The binder, an antibody Fv, covered a patch of a Streptomyces nuclear transport factor 2 family protein where a helix bearing glutamates and aromatic rings lay beside a stretch of strand. Every structure and outcome described here was computed, and none rests on a binding measurement.

Target sequence: MSSASSSRNLQIVESLYHAYAEADLDSFYKDLSPDLTWIECDGFPTPGVFRNKEEVTDNVFAVLQRDWSHWQYELDHLIDAGDSVVAIGSYRGTHGRTAKSFSARAAHVWHLADGKIIRFEQFADTHPIQSATVA

Starting Fv: VH: QVQLQQSGAELVKPGASVKISCKASGVNFTNFPINWVKQRPGKGLEWIGQIDPADGKTNYNGKFKGKATLTADKSSSTAYMQLSSLSSEDSAVYFCARGVKYSRSSYMSYWGQGTSVTVSS VL: DIQMTQTTSSLSASLGDRVTISCRASQDISNELNWYQQKPDGTVKLLIYYASRLQSGVPSRFSGSGSGTDYSLTISNLEQEDIATYFCQQVRSNPWTFGGGTKLEIK

A model of the two together, with the target as the first chain:
């Protein structure tokens, strides 16, 4: 893998987080492979494995919007790992039913091939998130 | 599309109060802070403050503490700014703008059309 | 408070020109600087954030540069629609502050 390819992967993931910050889902999904594997970790409110942008929208983002009166990811920084990019950041939210708020550290691992995202893996400190769901 | 629609122009007397609205559409209202900016002719732009609609927390420019009060109504996706004890120095165009925090910076990605406030006796 | 200075308040240029607008901060703002365009009808649009990052939907003829206390907005190949006033803004510290603006006219 050339350094230009590595730098390109970092730019792709950086642009994706910018689109997320703008709530621009078309741009957010722009570089997703049609053969995507998207993993939401156990203990997250939306656990599972999803295969395309429609499943991610329906089973992750729509569910979070339905159940949480506030939900946001804040990117801290990106780590260039060649064919992968690691994002370090935090989730913040407020549960719609309990009105409890949380802050939770997270890591996202993005895997790329030929300039397309083929895999997303989420790792999160799920205890604060789960605690917010309990009255 | 993201839109911020502000209430219409106001002509008010000194000493009165005015409340300007900013209705958001095309975006989840609670996901973004709403900023307010003052523009006087020949004086440029002044940031007044911001409100986080999710929890109602505010952050003010100290110059506008006691002058401006920012509130938000989640059910109507509307942010408000009340200006109190109006004087001629408050005559200006007031903008609301959607804030974005990204990486280590903040910016105002979409602006309302502005609301003209004229204070005259 | 951090003062933002745009020493050129008005600037005339010809269509197709390359134009550079300067902005100076009273202290280091670590690239936490934005550029805004205000059209004659009063509408305001974000052009550049974090000193050099182009906002989505903004033409590539706009670019931002600089670091520390000294920043610039460059418009290459000036077009009629670029008639506007341009403001820099620092977001390093409260209160966030704007430069005085630079009005750009086409001669």
């Amino acid at each position: 893998m050339s350094s230009a390819s590595s730098s390109r992967n970092l730019q792709i993931v950086e642009s994706l987080y910018h689109a997320y910050a703008e709530a621009d889902l078309d741009s957010f999904y722009k570089d997703l492979s049609p053969d995507l594997t998207w993993i939401e970790c156990d203990g997250f409110p939306t656990p599972g494995v999803f295969r395309n942008k429609e499943e991610v929208t329906d089973n992750v983002f729509a569910v979070l919007q339905r159940d949480w009166s506030h939900w946001q990811y804040e990117l801290d920084h990106l780590i260039d790992a060649g064919d992968s990019v690691v994002a370090i950041g935090s989730y913040r939210g407020t549960h719609g039913r309990t009105a409890k708020s949380f802050s939770a550290r997270a890591a996202h691992v993005w895997h790329l091939a030929d300039g397309k995202i083929i895999r997303f893996e989420q790792f999160a400190d799920t205890h604060p998130i789960q605690s917010a769901t309990v009255a | 599309q993201v839109q911020l629609q502000q209430s219409g122009a106001e002509l008010v007397k000194p000493g009165a109060s005015v409340k300007i609205s900013c209705k958001a559409s095309g975006v989840n209202f609670t996901n973004f802070p709403i900023n307010w900016v003052k523009q006087r002719p020949g004086k440029g732009l002044e940031w007044i403050g911001q409100i986080d609609p999710a929890d109602g927390k505010t952050n003010y420019n100290g110059k506008f503490k006691g002058k401006a009060t920012l509130t938000a109504d989640k059910s109507s996706s509307t942010a408000y700014m009340q200006l109190s004890s109006l004087s001629s120095e408050d005559s200006a165009v007031y903008f609301c703008a959607r804030g974005v925090k990204y990486s280590r910076s903040s910016y105002m990605s979409y602006w309302g059309q502005g609301t003209s406030v004229t204070v005259s006796s | 408070d951090i003062q933002m200075t745009q020493t050129t308040s008005s600037l005339s240029a010809s269509l197709g020109d390359r134009v550079t607008i300067s902005c100076r901060a009273s202290q280091d703002i670590s690239n936490e600087l934005n550029w805004y365009q205000q059209k004659p009808d009063g509408t305001v649009k974000l052009l550049i954030y974090y000193a050099s990052r182009l906002q989505s939907g903004v033409p590539s003829r706009f670019s931002g540069s600089g670091s520390g206390t000294d920043y610039s907005l460059t418009i290459s190949n000036l077009e009629q629609e670029d008639i506007a006033t341009y403001f820099c803004q620092q977001v390093r510290s409260n209160p966030w502050t704007f430069g005085g603006g630079t009005k750009l006219e086409i001669k």

Numbering runs sequentially along each chain, with HC marking the binder's heavy chain and LC its light chain. Each mutant was built on the incumbent, the best design so far, and compared with it.

In the starting model, HC Y102 lay against the target helix at E14, Y17, H18 and A21. HC R98, HC Y107 and LC Q55 converged on target E22, while LC R53 paired with target E14. On the strand, HC T30 hydrogen-bonded to target S69 and H70.

## Mutant 1: three heavy-chain loops

HC F32->S/A54->G/S103->R had essentially no predicted effect on binding. The smaller side chains gave up the packing of HC F32 on target A23 and HC A54 on target H70. HC R103, replacing a serine without a steady partner, formed a salt bridge with target E14 and leaned on target L75. Gains and losses may have cancelled, and the starting design remained the incumbent.

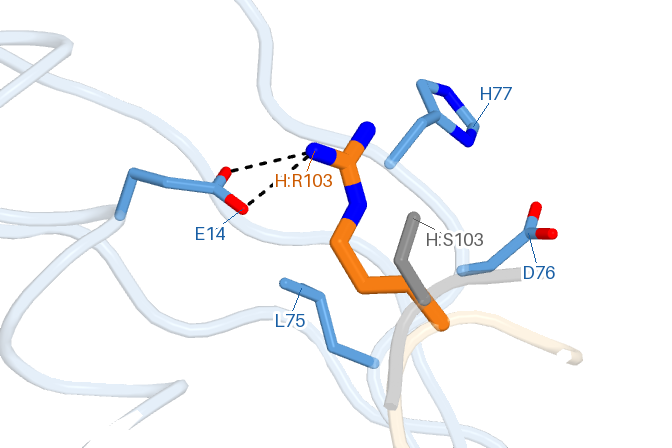
HC S103->R near target E14, L75, D76 and H77, with the old side chain gray, the new one orange and target residues blue. The close-ups each come from a single predicted structure, whose polar contacts are dashed; some don't hold up in repeat predictions, and the text doesn't count them.

## Mutant 2: HC 28, 30 and 102

HC N28->H/T30->N/Y102->K produced far looser predicted binding than the incumbent. The mutant could not be placed reliably, so its contacts were unknown. HC N28 had only grazed the target, but HC T30 had bonded to the strand, and HC Y102 had both covered the helix and hydrogen-bonded to target E14. Lysine might complement that glutamate, yet it lacks a ring's broad packing surface.

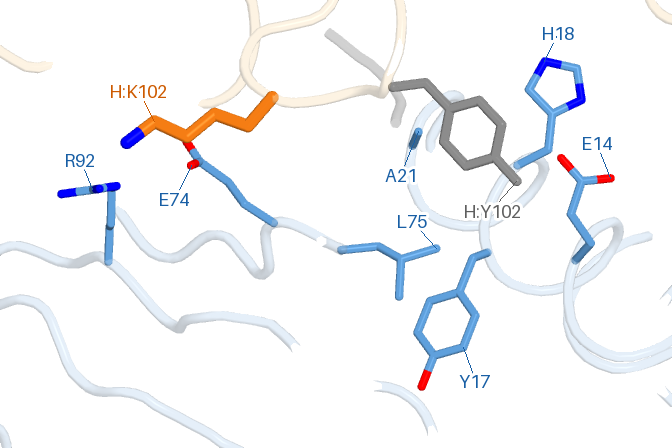
HC Y102->K, laid onto the earlier pose, near target E14, Y17, H18 and A21.

## Mutant 3: two isoleucines and a serine

Under the HC F32->I/A54->I/R98->S mutant, interaction with the target was predicted to be strongly disfavoured, and no trustworthy pose emerged. HC R98 had held target E22 by a salt bridge and a backbone hydrogen bond, and serine has neither the charge nor the reach for that. Since HC 32 and 54 had already been changed without net cost, the arginine was the leading suspect, although branched isoleucines could also have fitted badly.

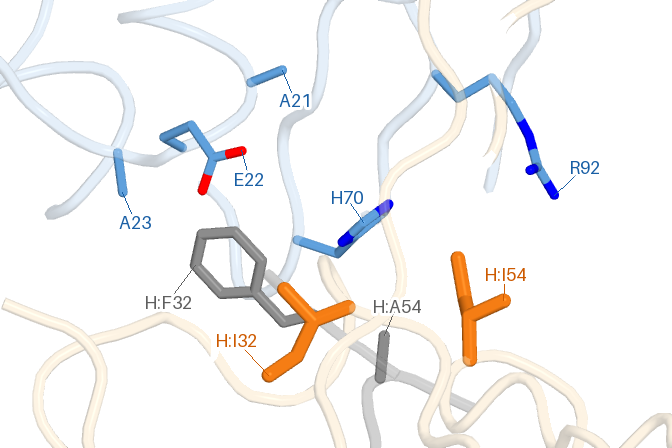
HC A54->I/F32->I near target A21, E22, A23 and H70.

## Mutant 4: HC 30, HC 101 and LC 96

With HC T30->W/K101->Y/LC W96->M, the binder was expected to bind worse. HC W30 only brushed target S69 and H70, where threonine had made hydrogen bonds, suggesting that the bulky indole could not settle against the strand. HC Y101 gained packing on target E74, evidently too little to compensate. LC 96 had no lasting target contact in either form.

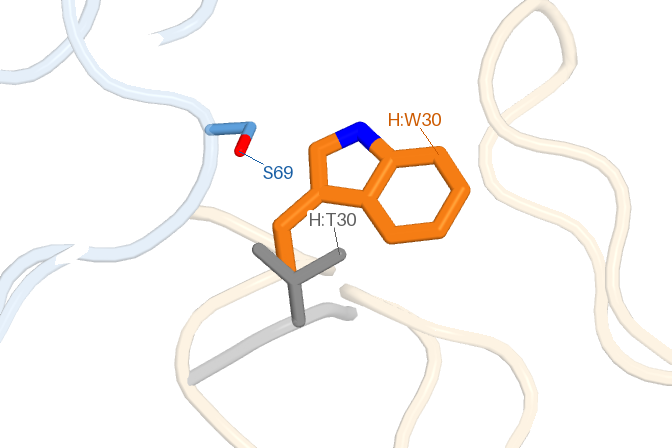
HC T30->W beside target S69.

## Mutant 5: HC 31, 54 and 107

When HC N31->L/A54->N/Y107->K was introduced, predicted binding was greatly weakened, leaving no dependable pose. HC N31 had skimmed the strand, and HC A54 had rested on target H70. HC Y107 had done more, hydrogen-bonding to target H18 and E22 while packing on the latter. A flexible lysine would probably struggle to reproduce that geometry, despite its suitable charge.

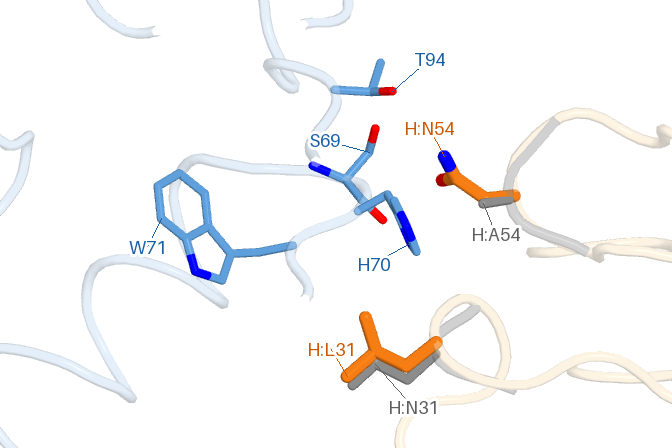
HC N31->L/A54->N, laid onto the earlier pose, near target S69, H70 and W71.

## Mutant 6: around target H18 and E22

HC R98->K/Y107->F/LC Y49->H sharply weakened predicted binding, and the model found no convincing placement. The swaps looked conservative, but all touched one polar network. Lysine lacks the forked guanidinium of HC R98, phenylalanine lacks the hydroxyl of HC Y107, and histidine is shorter than LC Y49, which had bonded to and packed on target H18. Similar charge or shape was apparently not enough when all three changed together.

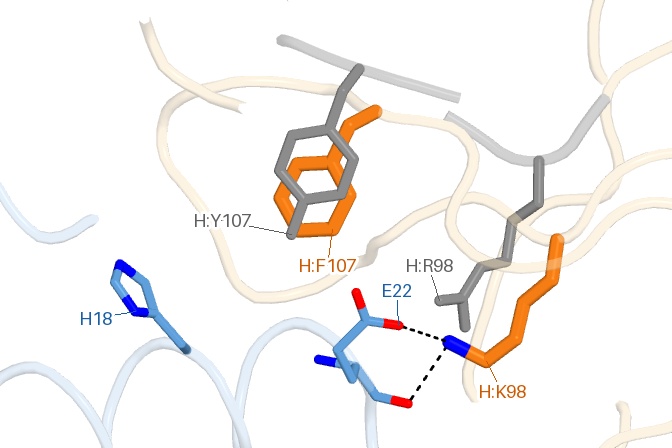
HC Y107->F/R98->K near target H18 and E22.

## Mutant 7: two leucines and an aspartate

HC T30->L/G56->D/S103->L produced tighter predicted binding and became the incumbent. HC L30 traded threonine's hydrogen bond to target S69 for packing, while keeping the backbone bond to target H70. Neighbouring HC N31 also gained a hydrogen bond to that histidine. HC L103 lightly touched target E14, L75 and D76, and HC D56 made no steady contact. A better fit along the strand was plausible, but no swap could be credited alone.

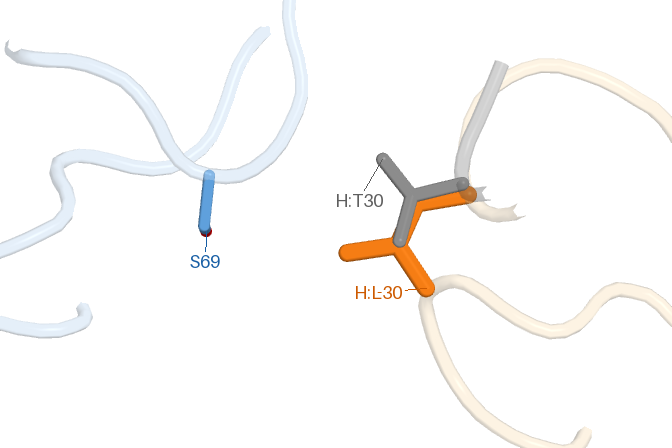
HC T30->L beside target S69.

## Mutant 8: HC 30, 33 and 101

Under HC L30->T/P33->Y/K101->F, interaction was predicted to be heavily disfavoured, with no credible pose. The reversion removed the leucine that had packed on target S69, but threonine had served in the starting design and seemed unlikely to explain so large a fall. HC P33 and K101 had made little or no target contact, so the new rings may instead have crowded or reshaped their loops.

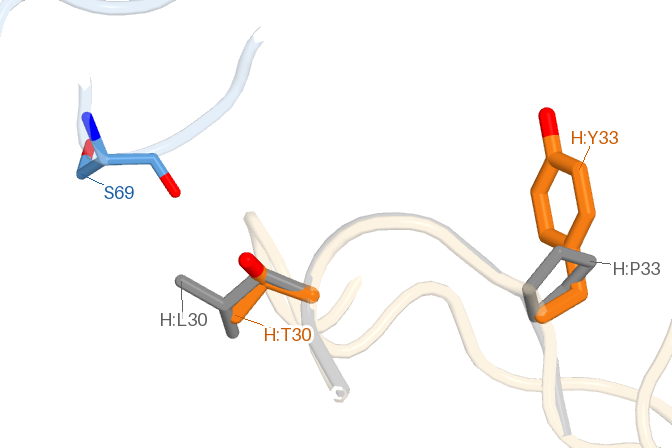
HC L30->T/P33->Y, laid onto the earlier pose, near target S69.

## Mutant 9: HC 33, HC 102 and LC 52

With HC P33->D/Y102->F/LC S52->N, the binder was expected to bind better, and all three swaps entered the incumbent. HC F102 still packed on target E14, Y17 and H18, but lost tyrosine's hydrogen bonds to E14 and its contact with target A21. The ring therefore seemed to matter more than the hydroxyl. HC 33 and LC 52 had no steady target partners before or after, so the contacts left the gain unexplained.

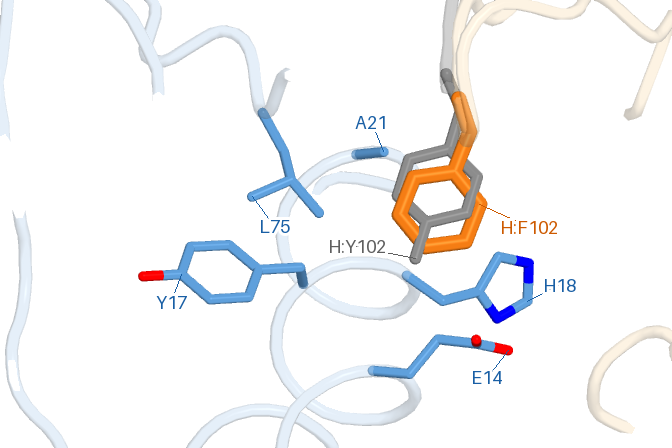
HC Y102->F near target E14, Y17, H18 and A21.

## Mutant 10: HC 31, 100 and 102

When HC N31->T/V100->H/F102->N was introduced, predicted binding was severely weakened and the pose became uncertain. In the incumbent, HC N31 packed on target Q72, HC V100 on target A21 and HC F102 along the helix. Replacing the last two with polar residues probably spoiled a hydrophobic contact, with histidine too large for the valine's place and asparagine too small for the ring's.

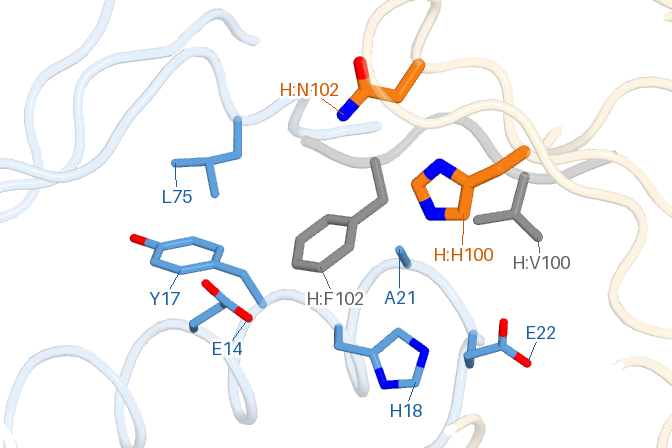
HC F102->N/V100->H, laid onto the earlier pose, near target Y17, H18, A21 and E22.

## Mutant 11: HC 98, 103 and 107

HC R98->A/L103->Q/Y107->E greatly weakened predicted binding, and no reliable complex resulted. Alanine could not form the salt bridge to target E22, and glutamate put a negative charge where HC Y107 had bonded to that same acid. Lost attraction and added repulsion were likely causes. They obscured any effect of replacing HC L103, which had packed on target E14.

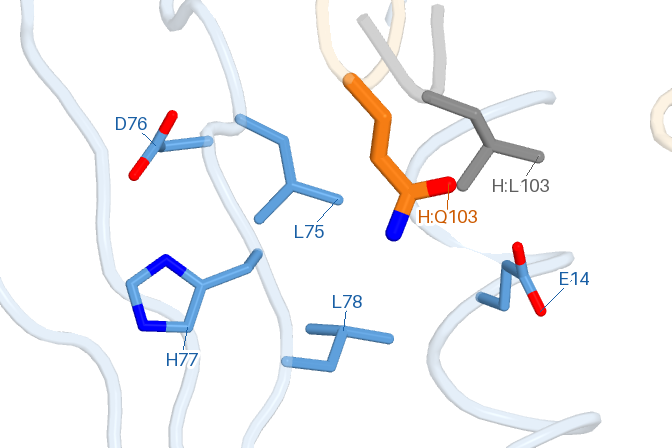
HC L103->Q near target E14, L75, D76 and H77.

## Mutant 12: HC 98, 102 and 109

HC R98->N/F102->R/S109->N produced much looser predicted binding, in a shifted pose. HC N98 and Y107 both lost hold of target E22, while HC R102 left the helix and merely grazed target L75. HC N109 did bond to and pack on target E22. HC D52 and D55 found salt bridges with target R92, though HC D52 also approached the like-charged target E74. These new pairings apparently could not replace the original grip.

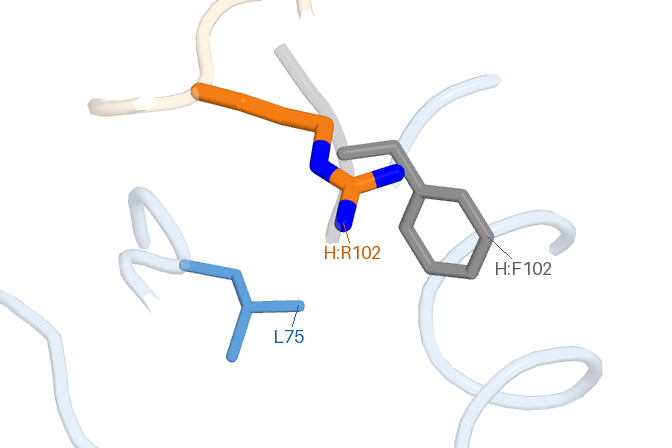
HC F102->R near target L75, with the old binder laid onto the new pose.

## Mutant 13: HC 100, 102 and 107

Under HC V100->F/F102->M/Y107->P, interaction was predicted to be strongly disfavoured, and the binder's position was unresolved. Hydrophobicity alone seemed insufficient. Phenylalanine may have been too bulky against target A21, and methionine offered no flat ring to the helix. Proline could not make tyrosine's bonds to target H18 and E22, and may have bent the loop.

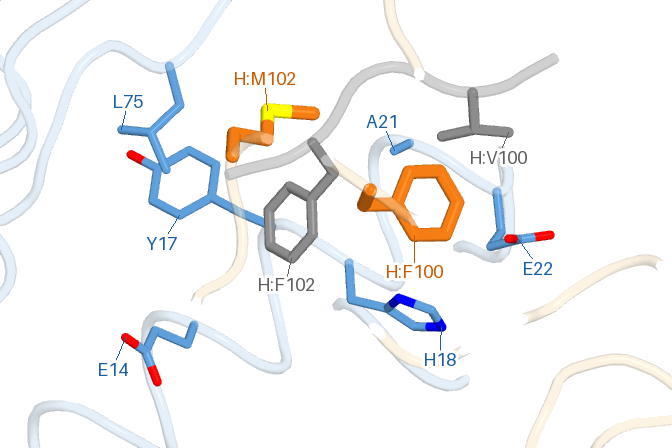
HC F102->M/V100->F near target Y17, H18, A21 and E22.

## Mutant 14: three tyrosines

With HC F102->Y/LC N94->Y/LC W96->Y, the binder was expected to bind worse. HC Y102 hydrogen-bonded to the backbone of target E14 and to target H18, and regained target A21, but no longer packed on E14. Neither LC position engaged the target steadily, so any effect there was presumably indirect. Added hydrogen bonds did not guarantee a better prediction.

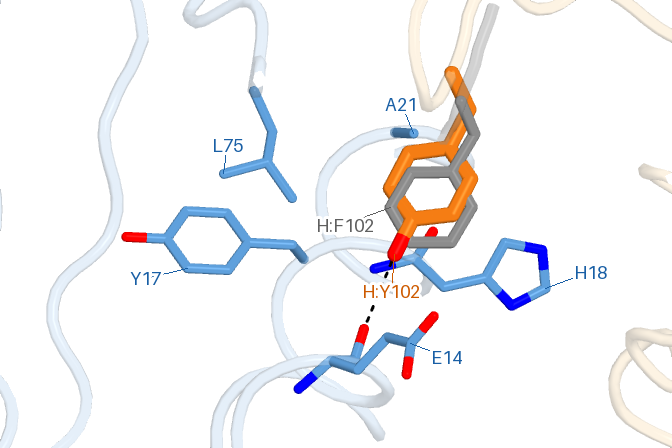
HC F102->Y near target E14, Y17, H18 and A21.

## Mutant 15: HC 33, 102 and 103

When HC D33->P/F102->Y/L103->M was introduced, predicted binding was weakened. HC Y102 kept the ring's packing and added target A21 and a bond to the backbone of target E14. HC M103 rested on target L75, whereas leucine had rested on E14, and HC 33 still had no steady partner. Both returns to tyrosine had now fared worse, hinting at a preference for phenylalanine, though neither isolated it.

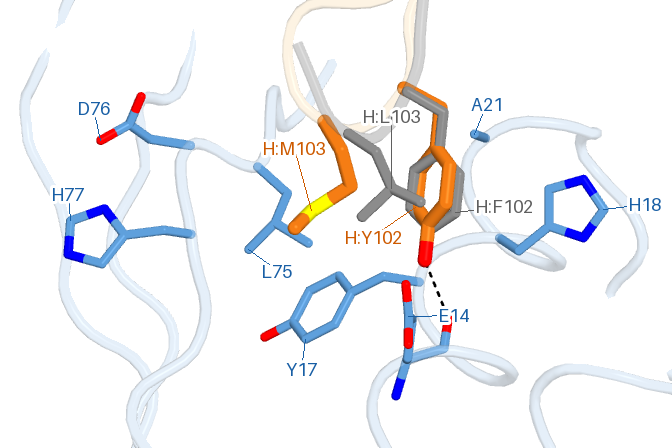
HC F102->Y/L103->M near target E14, Y17, H18, A21 and L75.

## Mutant 16: HC 101, LC 49 and LC 53

HC K101->R/LC Y49->T/LC R53->L weakened predicted binding. LC T49 lost the packing on target H18, LC L53 lost the salt bridge to target E14, and HC R101 had no steady contact where lysine had grazed target A21. The pose shifted, also costing HC F102 its packing on target E14 and HC Y107 its bond to target H18. The light chain thus appeared to help position CDR-H3 on the helix.

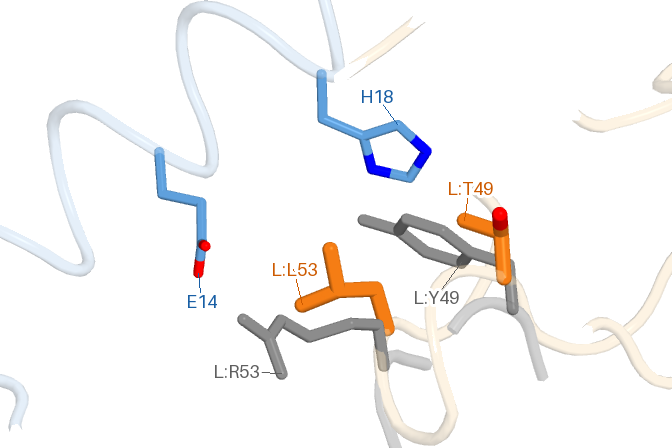
LC R53->L/Y49->T near target E14 and H18.

## Mutant 17: HC 98, HC 103 and LC 53

HC R98->T/L103->R/LC R53->H produced far looser predicted binding than the incumbent. Target E14 remained engaged, through a salt bridge from HC R103, which also packed on target L75, and a hydrogen bond from LC H53 in place of the old salt bridge. HC T98, however, lost target E22. Every mutant lacking HC R98 had fared far worse, making that loss the likeliest cause.

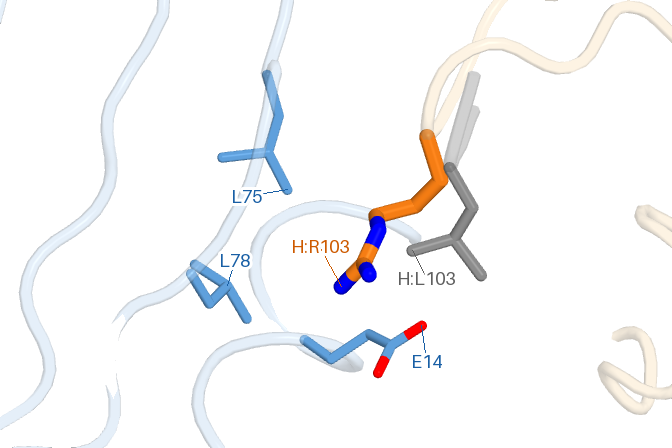
HC L103->R near target E14, L75 and L78.

## The resulting design

The best design overall was mutant 9, carrying HC T30->L/P33->D/G56->D/Y102->F/S103->L and LC S52->N. It was predicted to bind far better than the start, with moderate confidence in the modelled interface.

Its sequence: VH: QVQLQQSGAELVKPGASVKISCKASGVNFLNFDINWVKQRPGKGLEWIGQIDPADDKTNYNGKFKGKATLTADKSSSTAYMQLSSLSSEDSAVYFCARGVKFLRSSYMSYWGQGTSVTVSS VL: DIQMTQTTSSLSASLGDRVTISCRASQDISNELNWYQQKPDGTVKLLIYYANRLQSGVPSRFSGSGSGTDYSLTISNLEQEDIATYFCQQVRSNPWTFGGGTKLEIK

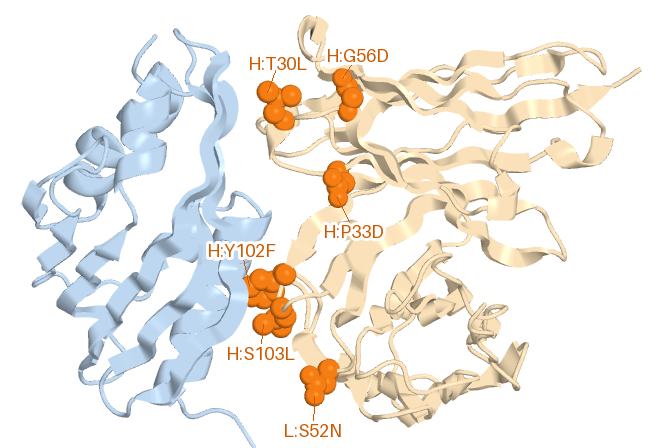
The whole final complex, with the target pale blue, the binder pale orange and side chains that differ from the start as orange spheres.

## What the predictions favoured

The predictions favoured a precise polar grip on target E22 and H18, made by arginine at HC 98 and tyrosine at HC 107, supported by LC Q55 and Y49. Beside it, they favoured an aromatic ring at HC 102, probably best as phenylalanine, across target E14, Y17 and H18, and a compact valine at HC 100 against target A21.

Around these, the best model paired LC R53 with target E14 and packed HC L103 against it. HC R104, never swapped, formed a salt bridge with target D76 and a hydrogen bond to target H77. At target H70, HC L30 combined moderate hydrophobic bulk with a backbone hydrogen bond.

The predictions argued against replacing HC R98 or Y107, even conservatively, and against placing an acid near target E22. They also disfavoured losing the ring at HC 102, enlarging HC 100, putting tryptophan at HC 30, or stripping the LC contacts with the helix. Because swaps always came in groups, each of these preferences remained an inference.